# Mutating a nanobody against a plant GT92 domain

The target is the GT92 domain of the glycosyltransferase-like protein At2g41451 from Arabidopsis thaliana.

Target sequence: QTLPWIFYHKVIGVETFYLFVEGTAASPNVSRVLETIPGVNVIYRTRELEEEQAKSRIWNETWLEKFFYKPCNYELFVKQNLNMEMAITMARDAGMDWILHLDTDELVHPSGTREYSLRNLLRDVPADVDEVIFTNYESSVERDDIKEPFTEVSMFKKNFKHLPREVYYGNYKEATRGNPNYFLTYANGKSAARIQDHLRPNGAHRWHNYKTYPNIKELDEAAILHYTYSKFSDLTS

Starting nanobody, numbered sequentially along the chain: QLQLVESGGGLVQAGGSMRLSCAASRNIITLILGWHRQAPGKQRELVAKIRNERTNYADSVKGRFTISRDNTKNTVYLQMNSLKVEDTAVYYCAALDIWRSQLYWGQGTQVTVSS

A model of the two together, with the target as the first chain:
């Protein structure tokens, strides 16, 4: 799944990747292949990385502390913010102009551009804009046997942000078996930030700045395609 | 994977001072460390925690207790001053490894404050 994700984003103009790997993704037969790809930087979870993250600016932040003692899904949130923090320095040192945090089940979809190019889109962003938001669309699962979601899933629906919960959930209550989260998905999207002094992570989906309030613009020319469902049967459980 | 060993507890007179120590079996730089206590018949409660240079204290001990750590010795400390009978409890060292979602506890050390 990671190789198609990398090459897709290379095609739309992403030059440099920082992949934080652990578990099975850190196995030599997986990580070695990733390391051979131009522009891909594999960062392993080592004690040295953890020590650097524990020395970082955001380690002491009160907002991050609220998640230190939470269940496992909040553990991922803390890790993501600490990885984003490390990546700022790496990207600045590599001379990058913009930084974006994405999950490997997400594609940036620059459909509103003539050339399908995230690079061209970001170059056209006015110089006084510090951060751009890409809203998300969620995959629709139409078959039970999907194995390659990036190539097999062709339907997406707008996130639930524009719909009342009663409409979105109530219309499918019987099929959901009373699960109010059946169709609920992320409404946060993702954002890219212009690399600048004092840039910092602001949760897993956004960026902020220690000294100034960033000038933020939501772009209609690109969106996030999120591939989170596997089957209708999984959704009804 | 991580062992925590408390020491320094015992009997002390009210108004006195005592220092607890907790030795860790690995370096502690990436850990969030703390002290909890449990008085007889009561629930275990947070006393103090430390993350890097940031400290937090329960209201009942603010101004009397100080948490600190020595990364070179892999040790966290609790300096307890102006002790009260109400501070009588078993004190537990705790370490949170956020990278592995693991909370580790020591065996506890008894602190008894006599009037």
């Amino acid at each position: 799944q990671t190789l198609p994700w990398i090459f897709y984003h290379k095609v739309i103009g992403v030059e440099t990747f920082y992949l934080f790997v652990e578990g099975t993704a850190a196995s030599p037969n997986v990580s070695r292949v990733l390391e051979t790809i131009p522009g891909v930087n594999v960062i392993y979870r080592t004690r040295e990385l953890e020590e650097e993250q524990a020395k970082s600016r955001i380690w002491n932040e009160t907002w991050l502390e609220k998640f230190f003692y939470k269940p496992c899904n909040y553990e991922l949130f803390v890790k993501q913010n600490l990885n984003m923090e490390m990546a700022i320095t790496m990207a600045r040192d590599a001379g990058m102009d913009w930084i974006l945090h994405l999950d490997t089940d997400e594609l940036v979809h620059p459909s509103g551009t003539r050339e399908y190019s995230l690079r061209n889109l970001l170059r056209d962003v006015p110089a006084d804009v510090d951060e751009v938001i890409f809203t998300n669309y969620e995959s629709s699962v139409e078959r039970d046997d999907i194995k390659e979601p990036f190539t097999e899933v062709s339907m997406f629906k707008k996130n639930f942000k524009h719909l009342p919960r009663e409409v979105y959930y109530g219309n499918y209550k019987e099929a959901t078996r009373g699960n109010p989260n059946y169709f609920l998905t992320y409404a946060n999207g993702k954002s890219a930030a212009r690399i600048q002094d004092h840039l910092r992570p602001n949760g897993a989906h956004r960026w902020h700045n220690y000294k100034t309030y960033p000038n933020i613009k939501e772009l209609d020319e690109a969106a996030i395609l999120h591939y989170t469902y596997s089957k209708f049967s999984d959704l009804t459980s | 994977q991580l062992q925590l060993v408390e020491s320094g507890g015992g009997l002390v007179q009210a108004g006195g001072s005592m220092r607890l120590s907790c030795a860790a079996s690995r370096n502690i730089i990436t850990l969030i460390l703390g002290w909890h206590r449990q008085a007889p018949g009561k629930q275990r409660e947070l006393v103090a925690k430390i993350r890097n240079e940031r400290t937090n204290y329960a209201d009942s001990v603010k101004g009397r207790f100080t948490i600190s750590r020595d990364n070179t010795k892999n040790t966290v400390y609790l300096q307890m001053n102006s002790l009260k009978v109400e501070d009588t409890a078993v004190y537990y060292c705790a370490a949170l490894d956020i990278w592995r979602s693991q909370l580790y506890w020591g065996q506890g050390t008894q602190v008894t404050v006599s009037s």

Every structure and every effect on binding described here is computed by a predictive model, not measured.

## Trial 1: R51K/R54N

Q: In the binder's CDR2, Arg51 and Arg54 both form salt bridges with target Glu65 and hydrogen-bond to the backbone of target Asn60. What happens when they become lysine and asparagine?

A: The pair is predicted to be damaging, so the starting design remains the parent sequence. The model cannot place the mutant reliably; perhaps the shorter side chains fail to reproduce the arginines' hydrogen bonds.

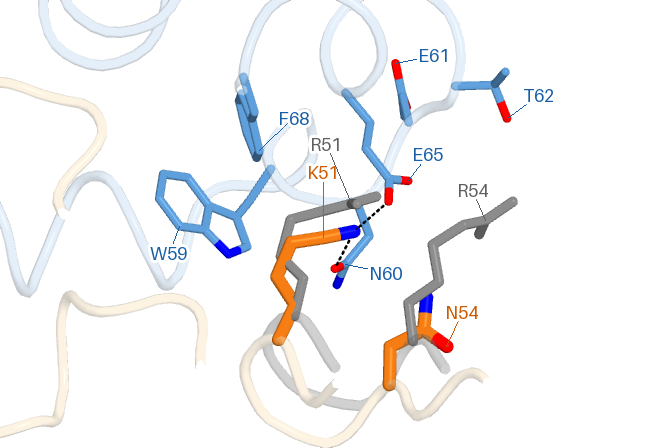
R51K/R54N near target Trp59, Asn60 and Glu65, with old side chains gray, new ones orange and target residues blue. Dashes in these pictures mark polar contacts in a single prediction; only those that persist from model to model count as bonds in the text.

## Trial 2: R51P/W99F

Q: Binder Arg51 also rests against target Trp59 and Phe68, while CDR3's Trp99 sits among target Arg45, Glu50, Trp59, Lys79 and Leu82. How do proline and phenylalanine fare?

A: This design is more likely to bind, by the model, and becomes the parent sequence. Phe99 keeps those neighbours, suggesting that a smaller ring suffices. Pro51 gives up the salt bridge but touches target Glu65, and binder Asn52 now meets target Asn60. Neither mutation can be credited alone.

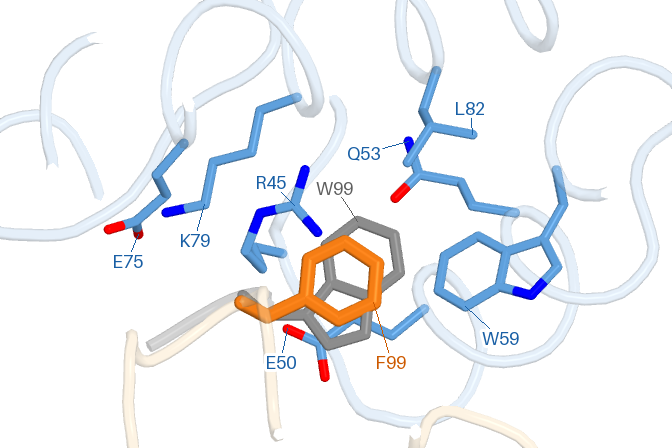
W99F among target Arg45, Glu50, Trp59, Lys79 and Leu82.

## Trial 3: R54Q/F99Q

Q: Binder Arg54 hydrogen-bonds to target Asn60 and Thr62, and binder Phe99 lies against target Trp59, Lys79 and Leu82. What if both become glutamine?

A: The change is predicted to be severely damaging and is dropped. No dependable binding geometry emerges. A polar amide probably substitutes poorly for a ring among these nonpolar surfaces, though losing the arginine may also matter.

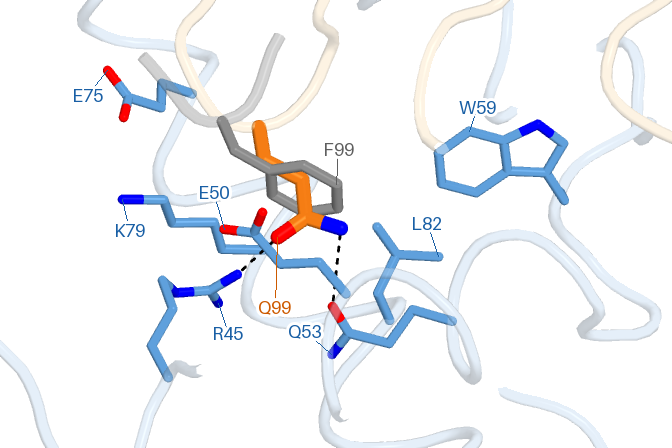
F99Q among target Trp59, Lys79 and Leu82.

## Trial 4: E53Q

Q: Glu53 in CDR2 touches target Asn60 and hydrogen-bonds to it through the binder's backbone. What does removing its charge do?

A: Glutamine is predicted to be tolerated, and the parent sequence stays. Gln53 loses the hydrogen bond but still touches Asn60, so the charge seems unimportant here.

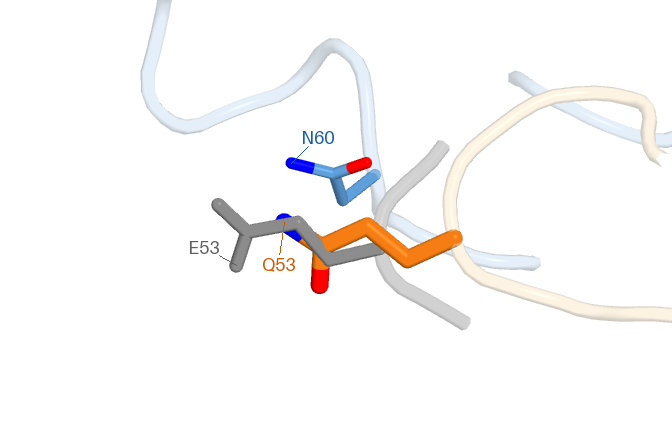
E53Q beside target Asn60.

## Trial 5: L96G

Q: Leu96 in CDR3 leans on Tyr69, in a target loop. What follows when glycine removes the side chain?

A: The model finds binding about as likely, and the mutation is not kept. Gly96 makes no lasting contact, but the backbone of binder residues 32 to 34 now hydrogen-bonds to Tyr69, which may compensate.

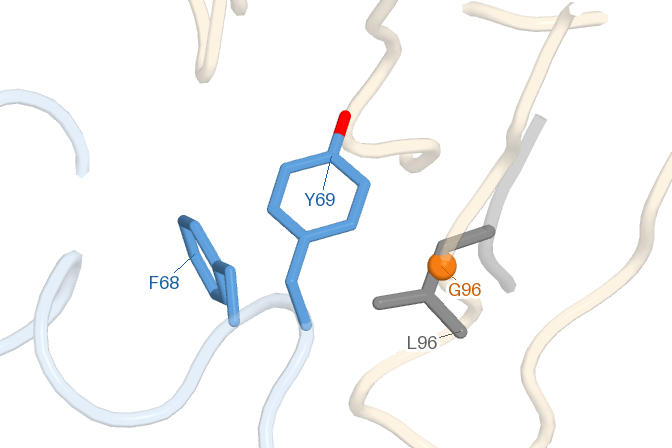
L96G near target Phe68 and Tyr69.

## Trial 6: I32F/I98R

Q: CDR1's Ile32 touches target Phe68 and Tyr69, and CDR3's Ile98 touches target Trp59 and Phe68. How does this aromatic patch receive phenylalanine and arginine?

A: The mutant is probably less likely to bind, by the model, and is set aside. Phe32 meets target Trp59, Glu65 and Tyr69, and Arg98 hydrogen-bonds to the target backbone, but binder Lys49, Arg54 and Phe99 lose contacts. The added bulk may shift the fit.

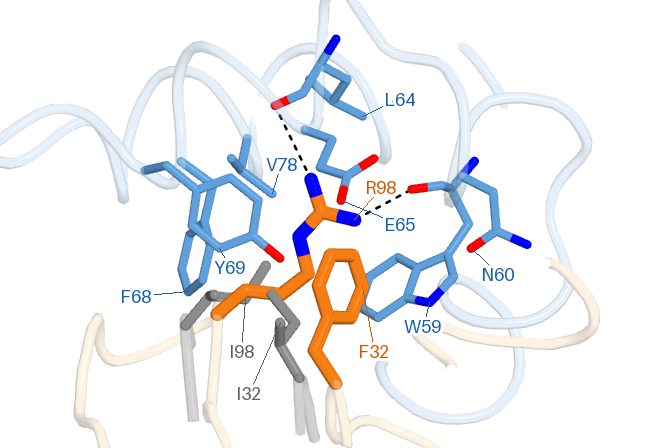
I32F/I98R near target Trp59, Leu64, Glu65, Phe68 and Tyr69.

## Trial 7: T30A/F99W

Q: CDR1's Thr30 touches Glu50 and Glu51 on a target helix, and binder Phe99 sits by target Trp59 and Leu82. What comes of alanine at 30 with tryptophan back at 99?

A: The pair is predicted to be tolerated, leaving the parent sequence unchanged. Ala30 retains target Glu50, while Trp99 exchanges target Trp59 for Gln53. Either ring appears to fit, although the two mutations could offset each other.

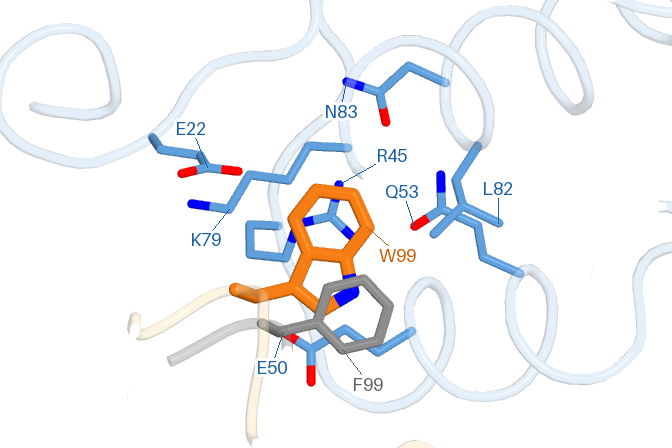
F99W among target Arg45, Glu50, Gln53, Lys79 and Leu82.

## Trial 8: N27H

Q: Asn27 in CDR1 only grazes target Glu51. What does histidine do in its place?

A: It is predicted to be slightly advantageous and joins the parent sequence. His27 lies against target Arg47 and hydrogen-bonds to it. A flat ring that can also accept a hydrogen bond plausibly suits arginine's planar tip.

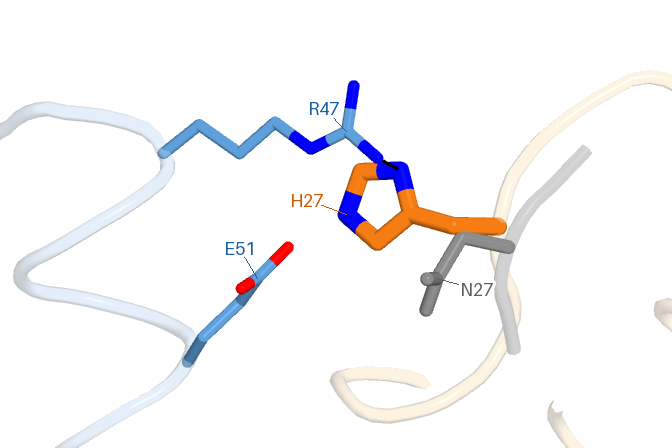
N27H near target Arg47 and Glu51.

## Trial 9: E53G

Q: Binder Glu53 reaches target Asn60 through a backbone hydrogen bond. What is the effect of glycine here?

A: Predicted binding is essentially unchanged, and the parent sequence stands. Gly53 only brushes Asn60, while binder Lys49 gains a salt bridge with target Glu65. Again the glutamate seems dispensable.

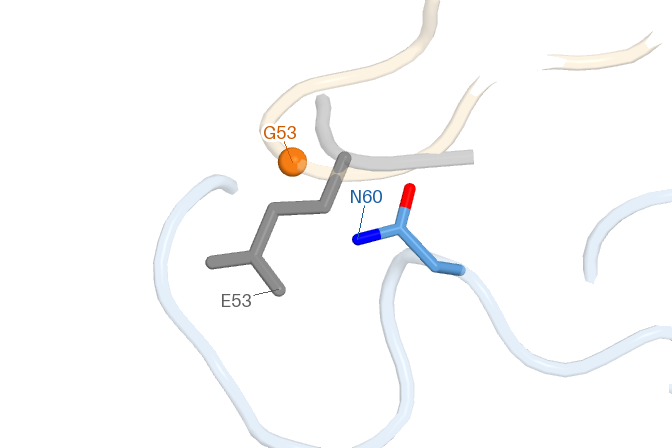
E53G beside target Asn60.

## Trial 10: T30A/L103Q

Q: Binder Thr30 now touches target Glu50, Glu51 and Ala54, whereas CDR3's Leu103 has no consistent target partner. What if they become alanine and glutamine?

A: By the model, the result is more likely to bind, and both mutations are carried forward. Ala30 touches only target Glu50 and Gln103 stays off the target, so the contacts do not explain the gain. Neither mutation is tested alone.

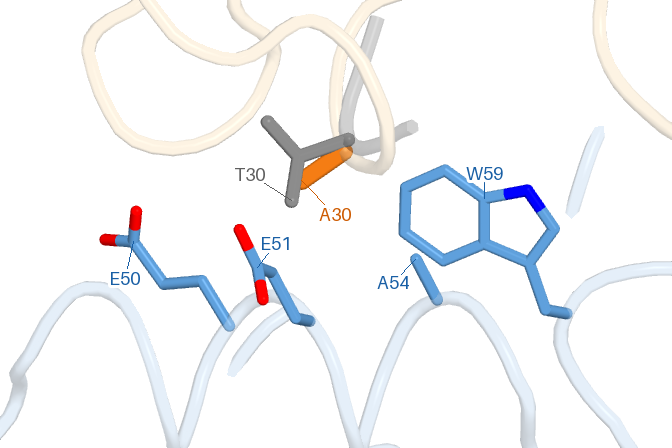
T30A near target Glu50, Glu51 and Ala54.

## Trial 11: P51V/L96H

Q: Binder Pro51 rests on target Glu65, and binder Leu96 on target Tyr69. How do valine and histidine compare?

A: The model makes this design far less likely to bind, and it is discarded. Val51 touches target Glu65 and Phe68, His96 hydrogen-bonds to the latter's backbone, and binder His27 no longer lies against target Arg47. Since glycine was tolerated at 96, losing leucine seems an insufficient explanation. Introducing a polar ring there, or a branched residue at 51, may disturb the fit.

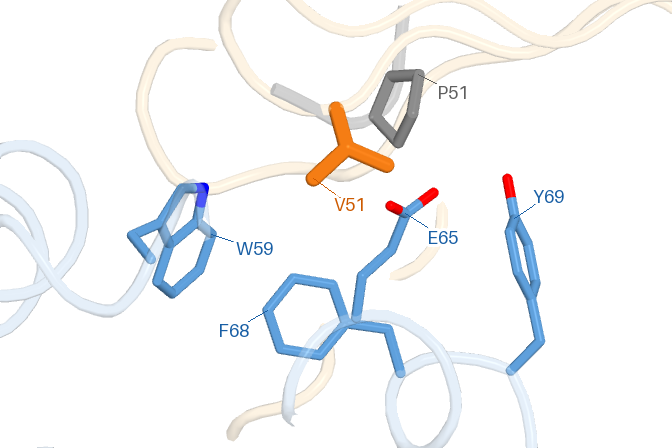
P51V near target Trp59, Glu65, Phe68 and Tyr69.

## Trial 12: H27N/P51K

Q: Binder His27 engages target Arg47, and binder Pro51 touches target Glu65. What happens with asparagine restored at 27 and lysine at 51?

A: Together they are predicted to be damaging, and neither is kept. Lys51 forms a salt bridge with Glu65, while Asn27 hydrogen-bonds to target Glu51 instead of Arg47. Trial 8 suggests that losing histidine accounts for some of the cost.

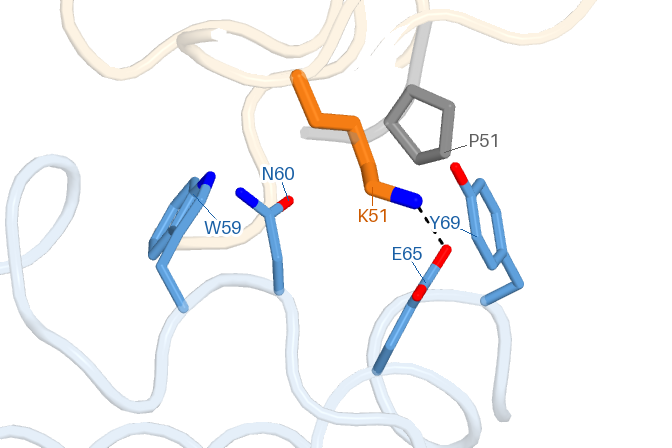
P51K near target Trp59, Asn60 and Glu65.

## Trial 13: E53G

Q: With Ala30 and Gln103 in the parent sequence, binder Glu53 both touches target Asn60 and makes a backbone hydrogen bond to it. How does glycine fare in this setting?

A: It is predicted to be tolerated but is not adopted. Gly53 just skims target Glu65, and binder Arg54 picks up target Thr62. CDR2 seems able to redistribute its contacts.

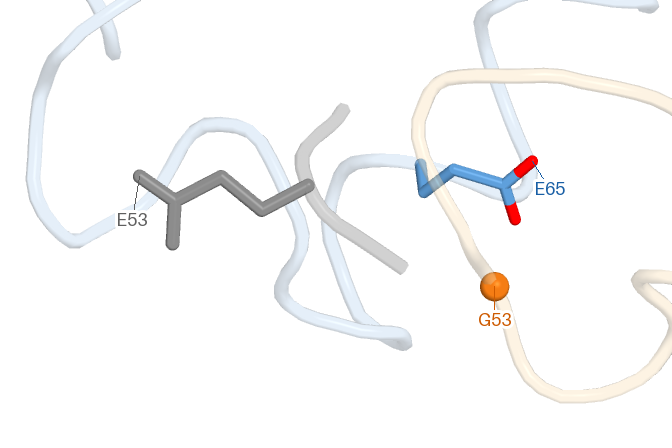
E53G near target Glu65, with the old binder laid onto the new pose.

## Trial 14: Q102K

Q: Gln102 in CDR3 makes no sustained contact with the target. What does a positive charge do there?

A: The mutant is about as likely to bind, by the model, so the parent sequence holds. Despite some new contacts elsewhere, Lys102 finds no partner, which probably explains the indifference.

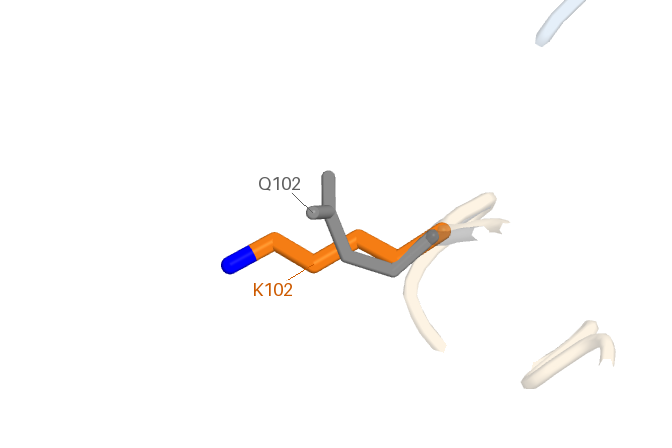
Q102K, with no target residue close enough to be drawn.

## Trial 15: L33M/P51K

Q: CDR1's Leu33 has no regular target contact, while binder Pro51 sits against target Glu65. What do methionine and lysine bring?

A: The pair is predicted to be tolerated, without displacing the parent sequence. Met33 stays off the target. Lys51 forms a salt bridge with Glu65 and hydrogen-bonds to target Trp59 and Asn60, but binder Ile32 and Glu53 lose contacts. Those losses, or the cost of stripping water from lysine, may cancel the gains.

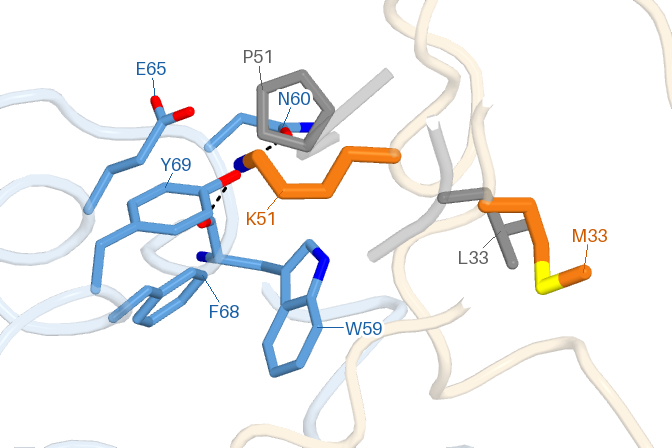
L33M/P51K near target Trp59, Asn60, Glu65 and Phe68.

## The final design and what this target wants

The best design comes from trial 10 and carries N27H/T30A/R51P/W99F/L103Q. By the model, it is far more likely to bind than the start, with moderate confidence in its interface.

Final sequence: QLQLVESGGGLVQAGGSMRLSCAASRHIIALILGWHRQAPGKQRELVAKIPNERTNYADSVKGRFTISRDNTKNTVYLQMNSLKVEDTAVYYCAALDIFRSQQYWGQGTQVTVSS

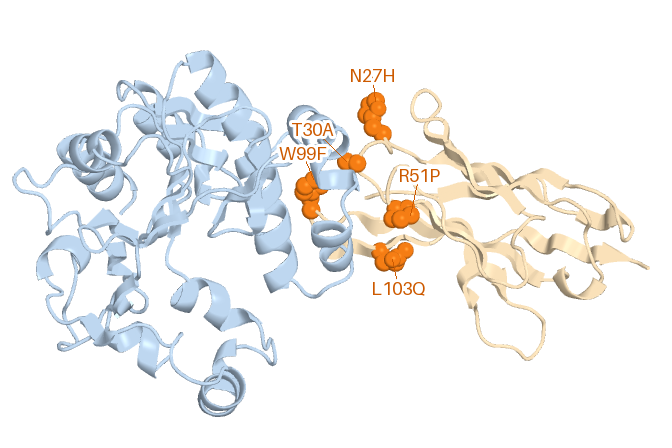
The final complex, with the target pale blue, the binder pale orange and side chains that differ from the start as orange spheres.

The predictions favor an aromatic ring at binder position 99, set among target Arg45, Glu50, Trp59, Lys79 and Leu82. They lean toward modest aliphatic side chains at 32 and 98 to cover target Trp59, Phe68 and Tyr69. Around this core, they slightly favor histidine at 27 facing target Arg47, and support keeping arginine at 54 beside target Asn60 and Glu65. Binder Pro51, Ala30 and Gln103 belong to favored combinations, though their individual contributions are unknown. Positions 53 and 102 appear permissive, and 96 tolerates glycine.

The predictions disfavor replacing both CDR2 arginines, placing glutamine at both 54 and 99, pairing Val51 with His96, and probably enlarging 32 and 98 together. Nor do they reliably reward an extra salt bridge: binder Lys51 reaches target Glu65 in two designs, and neither improves on its parent sequence.